A surface that mixes nonpolar and charged groups poses a double problem: a binder must cover the former closely without stranding the latter away from water. The site on this cysteine-rich CPCC domain-containing protein from Xanthomonadales was of that kind, with helical alanines and valines lying among charged side chains and loop residues. All structures and shifts in binding described here were computed, and none was checked by measurement.

Target sequence: MGWFDRLGKPRKVPHWRQFRDRFFCPCCDLPTLRSRGSFGICTICFWEDDGQDSADADEVRGGPNHDYSLTEARRNFAAHRTLYRPEDRRAFARKMERDAHKVVVIAALRRALQSNSLDDWAAAQQAKAEFDTAILGDAQ

Starting nanobody: QVQLQESGGGLVQAGGSLRLSCAASGSISSTHLMTWYRQAPGKQREWVATMNSNGFKVYASSVEGRFTLSRDNAKNTVYLQMNSLKPEDTAVYYCNLQLGIDSYWGQGTQVTVSS

Predicted starting complex, target first:
């Protein structure tokens, strides 16, 4: 789907969920994105945000998320904390250390959502930043 | 280079307590992740608990409420206080330190909980 619907009208932009200065990733449902529809990568689940959401979740777009639909990505995240199937070479080696780090970040974000406190949000953002740094180092 | 040394394991009766220590030698950056794992005979290594550099702590559901992480920054040591121990807690306990891209493991300490 491009910028316009089939009737030539501008595509209606949904009211995307936010928490503080972040938008929720449509795959993992955590407030990890700085914007929606801008092709940002959520480092928690690795979904690249092309604007897909619940209304077209079953569609396989063939873009930055390859042969994954959002529906499948959500199921994979629930099972394995990543959008990828376990056999996908793009999943990177799943190390116990990376998974332990993800659990901390996910828990910190969820605690911030529950408490709605500035201190919990700051702690979650620091944990996310540390994780992002570790992910970049692993890719090298 | 960092070396980790676990201590505090041993034999204890069910319902008892143990305090494990993981002491790190060398320079530890302000950004780090300390994790305890355990491995019972014939089973895969299992995540137990993690503490990040800000002191945020997360526990596996099987140990939450019974195990507590703490840290002594002056000694570069993380502790795992294990209360209300059960026979199923029997395992070799390993600590892991992540410093950016580097990962360090201790040699493990045996915890045996008898009925």

Residues are numbered sequentially along each chain, without an antibody numbering scheme. Each round began from the best design so far, called the parent.

At the outset, the binder's CDR2 and framework Trp47 covered the target's Val103, Val104, Ala107, Ala108 and Arg111. CDR1 met target His101 and Glu130, while CDR3 and other framework residues engaged target Met96, Glu97 and Gly137.

## Round 1: position 34

With p.Met34Trp, predicted affinity improved over the parent. Neither side chain at this CDR1 position made steady contact with the target, although binder Ser103 now packed against target Glu97. The benefit may have been indirect, through the shape of the loop. The change was carried forward.

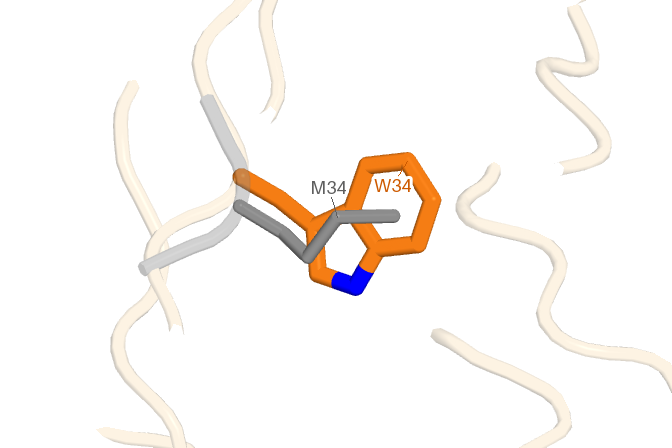
The site of p.Met34Trp, with no target residue near enough to draw; close-ups show old side chains in gray, new ones in orange and target residues in blue. Each close-up shows one of several predicted models, with close polar atoms joined by dashes; the text follows the consensus of the predictions, so the two can differ.

## Round 2: position 56

Computed affinity following p.Phe56Trp turned out much lower. In CDR2, the indole lay against target Ala107, Ala108 and Arg111, just as the phenyl ring had. The contacts did not explain the loss, though the larger ring may have fitted this surface less well.

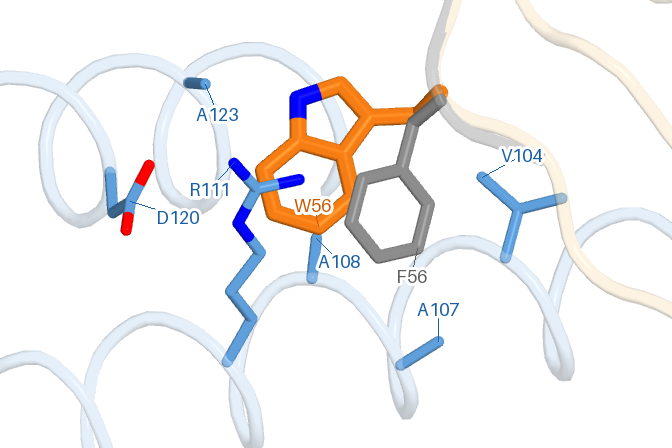
p.Phe56Trp beside target Ala107, Ala108 and Arg111.

## Round 3: positions 33 and 54

In silico, p.Leu33Ala + p.Asn54Glu lowered affinity sharply, and no reliable binding arrangement emerged. In the parent, Leu33 of CDR1 had rested on target His101, and Asn54 of CDR2 had grazed target Gln126. Lost nonpolar bulk or a new negative charge near target Glu130 could have been responsible.

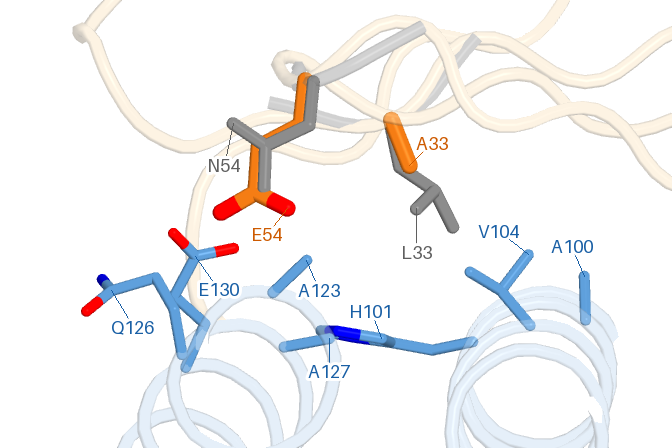
p.Leu33Ala + p.Asn54Glu laid onto the parent's pose, near target His101, Gln126 and Glu130.

## Round 4: positions 31 and 101

The reading on p.Thr31Ser + p.Ile101Arg was a large predicted gain in affinity. Ser31 in CDR1 kept threonine's contact with target Glu130. In CDR3, Ile101 had simply leaned on target Gly137. Arg101 instead formed a salt bridge with target Asp138, hydrogen-bonded to the backbone of Leu136 and packed on Ala134. Its own backbone bonded to target Arg94, despite their like charges.

Elsewhere, binder Ser53 gained a hydrogen bond to target Glu130, Leu33 reached target Ala100, and Trp105 exchanged target Glu97 for Met96. Arginine's long, hydrogen-donating cation plausibly suited the loop's carboxylate and carbonyl, but its share was not isolated. Both changes entered the parent.

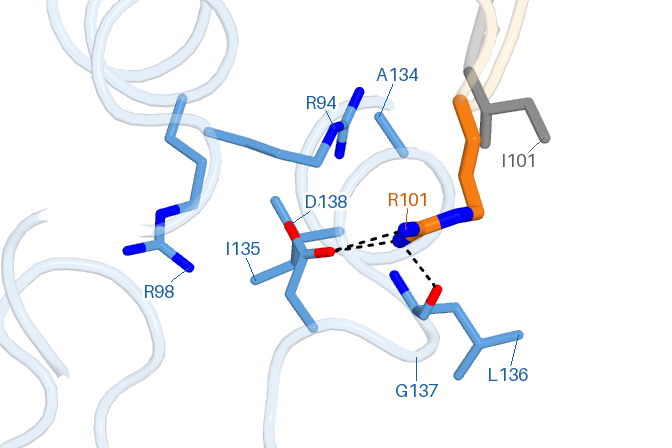
p.Ile101Arg among target Arg94, Ala134, Leu136 and Asp138.

## Round 5: position 56

When p.Phe56Pro was introduced, modelled binding declined steeply. Proline still touched target Ala107 and Ala108 but no longer reached Arg111, and binder Ser53 lost its bond to target Glu130 as Ser31 gained one. Together with the tryptophan result, this suggested that the surface suited phenylalanine's particular size and shape.

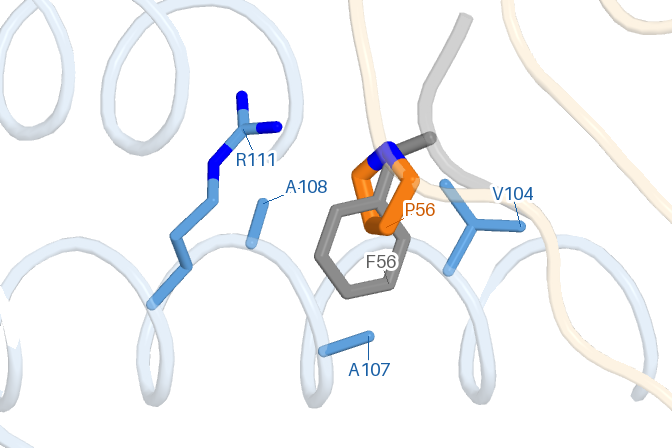
p.Phe56Pro near target Ala107, Ala108 and Arg111, with the old binder laid onto the new pose.

## Round 6: position 35

With p.Thr35Asp, predicted affinity fell far below the parent's. Thr35 in CDR1 had only brushed target Ala100, and aspartate brushed both Ala100 and Glu97. A carboxylate near another acid may have been costly, as may the loss of threonine's branched shape.

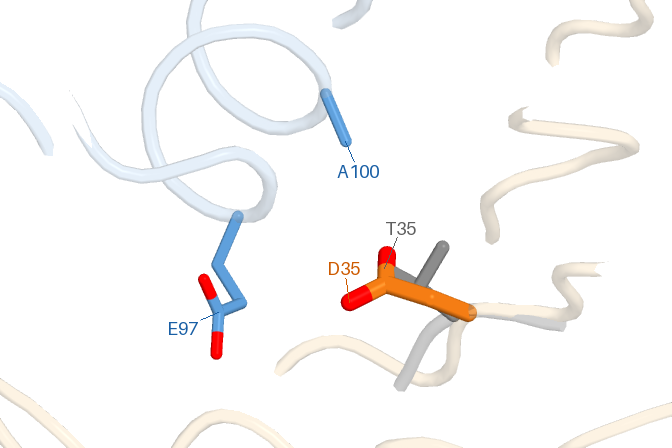
p.Thr35Asp beside target Glu97 and Ala100.

## Round 7: positions 33 and 101

Affinity following p.Leu33Thr + p.Arg101Glu was predicted to be much lower. Binder Thr33 kept target His101 but lost Ala100. Glu101 lay against target Thr133, Leu136 and Gly137, with neither the salt bridge nor arginine's hydrogen bonds. Binder Tyr37 and Gln98 also lost their bonds to the target's backbone. Charge reversal near target Asp138 was a likely contributor, although the two changes could not be separated.

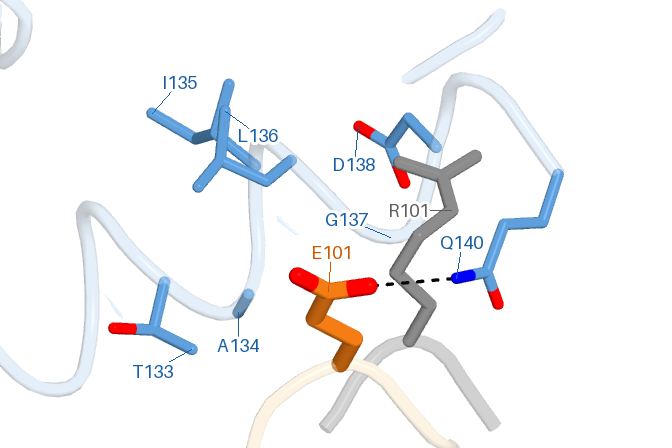
p.Arg101Glu near target Thr133, Leu136, Gly137 and Asp138.

## Round 8: positions 33 and 58

In silico, p.Leu33Tyr + p.Val58Phe weakened binding greatly and left the complex without a dependable pose. Leu33 had fitted against target Ala100 and His101, and Val58 of CDR2 against target Val103, Val104 and Ala107. Either aromatic ring may have overfilled its space.

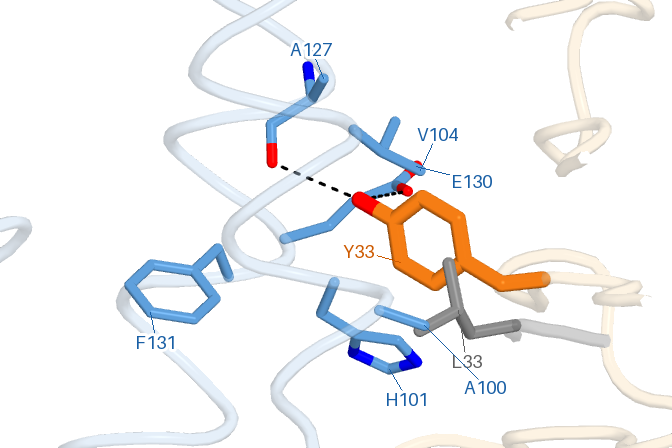
p.Leu33Tyr near target Ala100, His101 and Val104.

## Round 9: positions 33 and 50

The computed verdict on p.Leu33Phe + p.Thr50Lys was a large loss, with the binder's placement uncertain. Thr50 of CDR2 had packed on target Val104, a nonpolar partner offering nothing to offset lysine's charge. A ring replacing leucine against target Ala100 and His101 might equally have disturbed the fit.

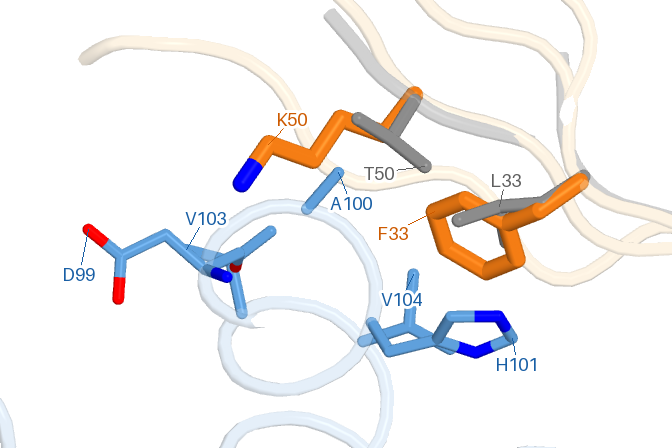
p.Leu33Phe + p.Thr50Lys laid onto the parent's pose, near target Ala100, His101 and Val104.

## Round 10: positions 52 and 56

When p.Asn52Arg + p.Phe56Ile entered CDR2, predicted binding dropped markedly. Arg52 kept asparagine's contact with target Val104, reached Ala127 and formed a salt bridge with Glu130, while binder Ser53 lost its bond to that glutamate. Ile56 held only target Ala108, giving up Ala107 and Arg111. The new ion pair apparently could not compensate, and the lost ring was a plausible but unisolated cause.

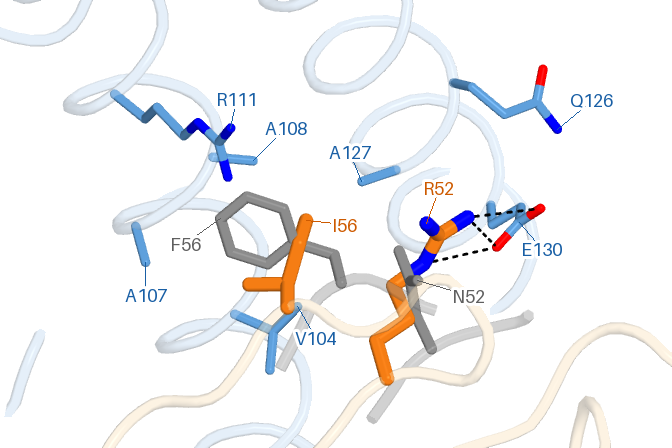
p.Asn52Arg + p.Phe56Ile near target Val104, Ala108, Arg111 and Glu130.

## Round 11: position 35

With p.Thr35Pro, modelled affinity was greatly diminished. Proline packed on target Ala100 more closely than threonine had, and the hydrogen bond to target Glu130 passed from binder Ser53 to Ser31. Since proline and aspartate both form β-strands poorly, threonine may have mattered mainly in supporting the binder's own structure.

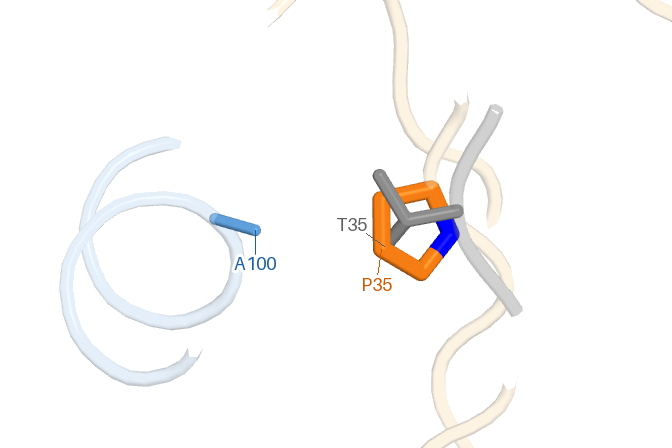
p.Thr35Pro beside target Ala100.

## Round 12: positions 31 and 35

Predicted affinity following p.Ser31Thr + p.Thr35Phe turned out far lower, and no convincing pose was found. Threonine at binder position 31 had already been accommodated against target Glu130 in the starting design. Suspicion therefore fell on Phe35, perhaps too bulky beside target Ala100.

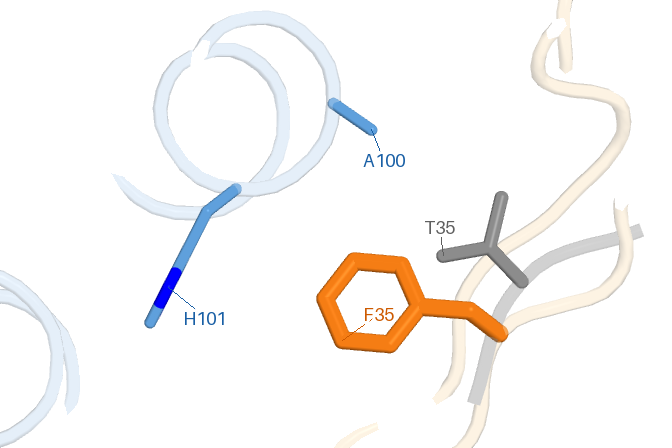
p.Thr35Phe near target Ala100 and His101.

## Round 13: positions 29 and 98

In silico, p.Ser29Pro + p.Gln98Ile lowered affinity. Position 29 in CDR1 had no lasting target contact before or after. In CDR3, Ile98 still packed on target Glu97 but could not reproduce glutamine's hydrogen bond to its backbone, and binder Arg101 lost its bond to target Leu136. The missing bonds offered an explanation, although proline might also have altered CDR1.

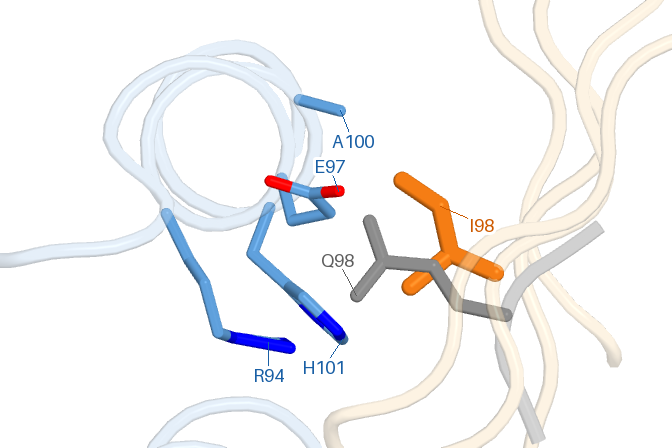
p.Gln98Ile near target Arg94, Glu97, Ala100 and His101.

## Round 14: position 54

For p.Asn54Ser, the prediction was no real difference. Serine gave up asparagine's marginal contact with target Gln126, which apparently contributed little. The parent was kept.

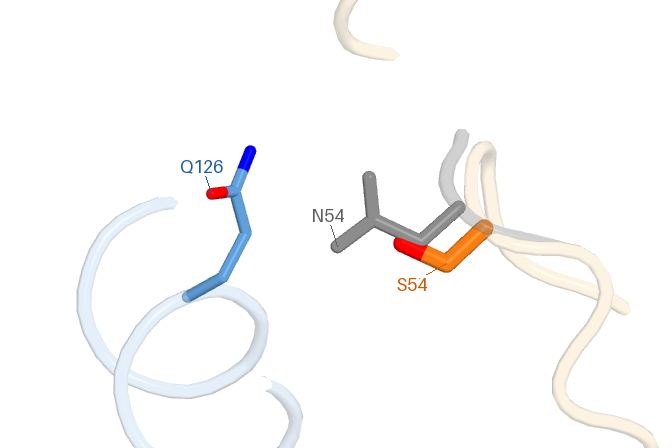
p.Asn54Ser near target Gln126.

## Round 15: position 99

When p.Leu99Gln was introduced, computed binding held about steady. Neither residue at this CDR3 position engaged the target consistently, and a new hydrogen bond from binder Ser31 to target Glu130 brought no evident benefit. The parent again stood.

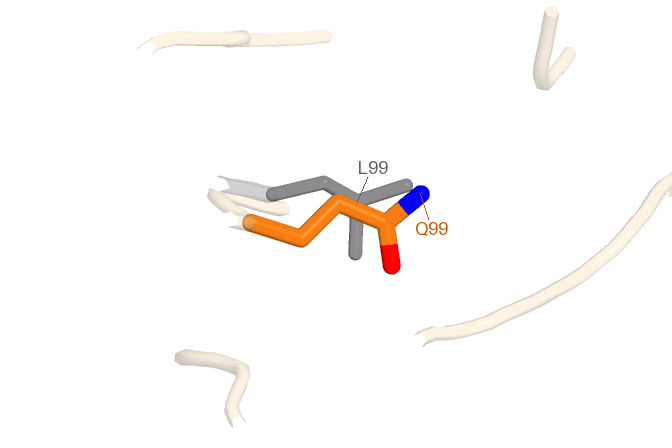
The site of p.Leu99Gln, with no target residue near enough to draw.

## What the target wanted

The best design was that of round 4, carrying p.Thr31Ser + p.Met34Trp + p.Ile101Arg. It had a confidently modelled interface and was predicted to bind far better than the start.

Final nanobody: QVQLQESGGGLVQAGGSLRLSCAASGSISSSHLWTWYRQAPGKQREWVATMNSNGFKVYASSVEGRFTLSRDNAKNTVYLQMNSLKPEDTAVYYCNLQLGRDSYWGQGTQVTVSS

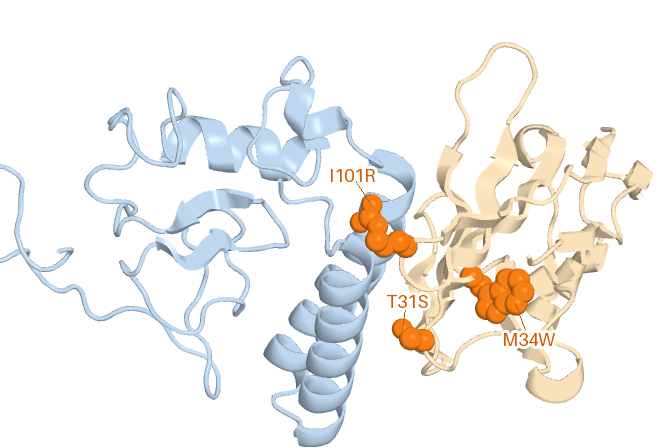
The final complex, with the target in pale blue, the binder in pale orange and side chains differing from the start as orange spheres.

Over the target's nonpolar helical face, the predictions favored phenylalanine at binder position 56, against Ala107, Ala108 and Arg111. They also favored keeping compact, uncharged Leu33, Thr50, Asn52 and Val58, although these were only varied in paired changes. Framework Tyr37, Arg45, Trp47 and Trp105 covered target Met96 and Val103 but went untested.

At the polar margins, the favored binder offered hydrogen-bond donors: Arg101 to the loop at target Leu136 and Asp138, Gln98 and Ser103 to target Glu97, and Ser53, accompanied by Ser31, to target Glu130. Just behind the interface, it kept Trp34 and Thr35, while positions 54 and 99 each tolerated a neutral polar substitute.

The predictions argued against replacing Phe56 or Thr35, and against designs that placed acids near the target's carboxylates or added bulk or charge over its valines and alanines. An extra contact, even a salt bridge, did not ensure stronger predicted binding.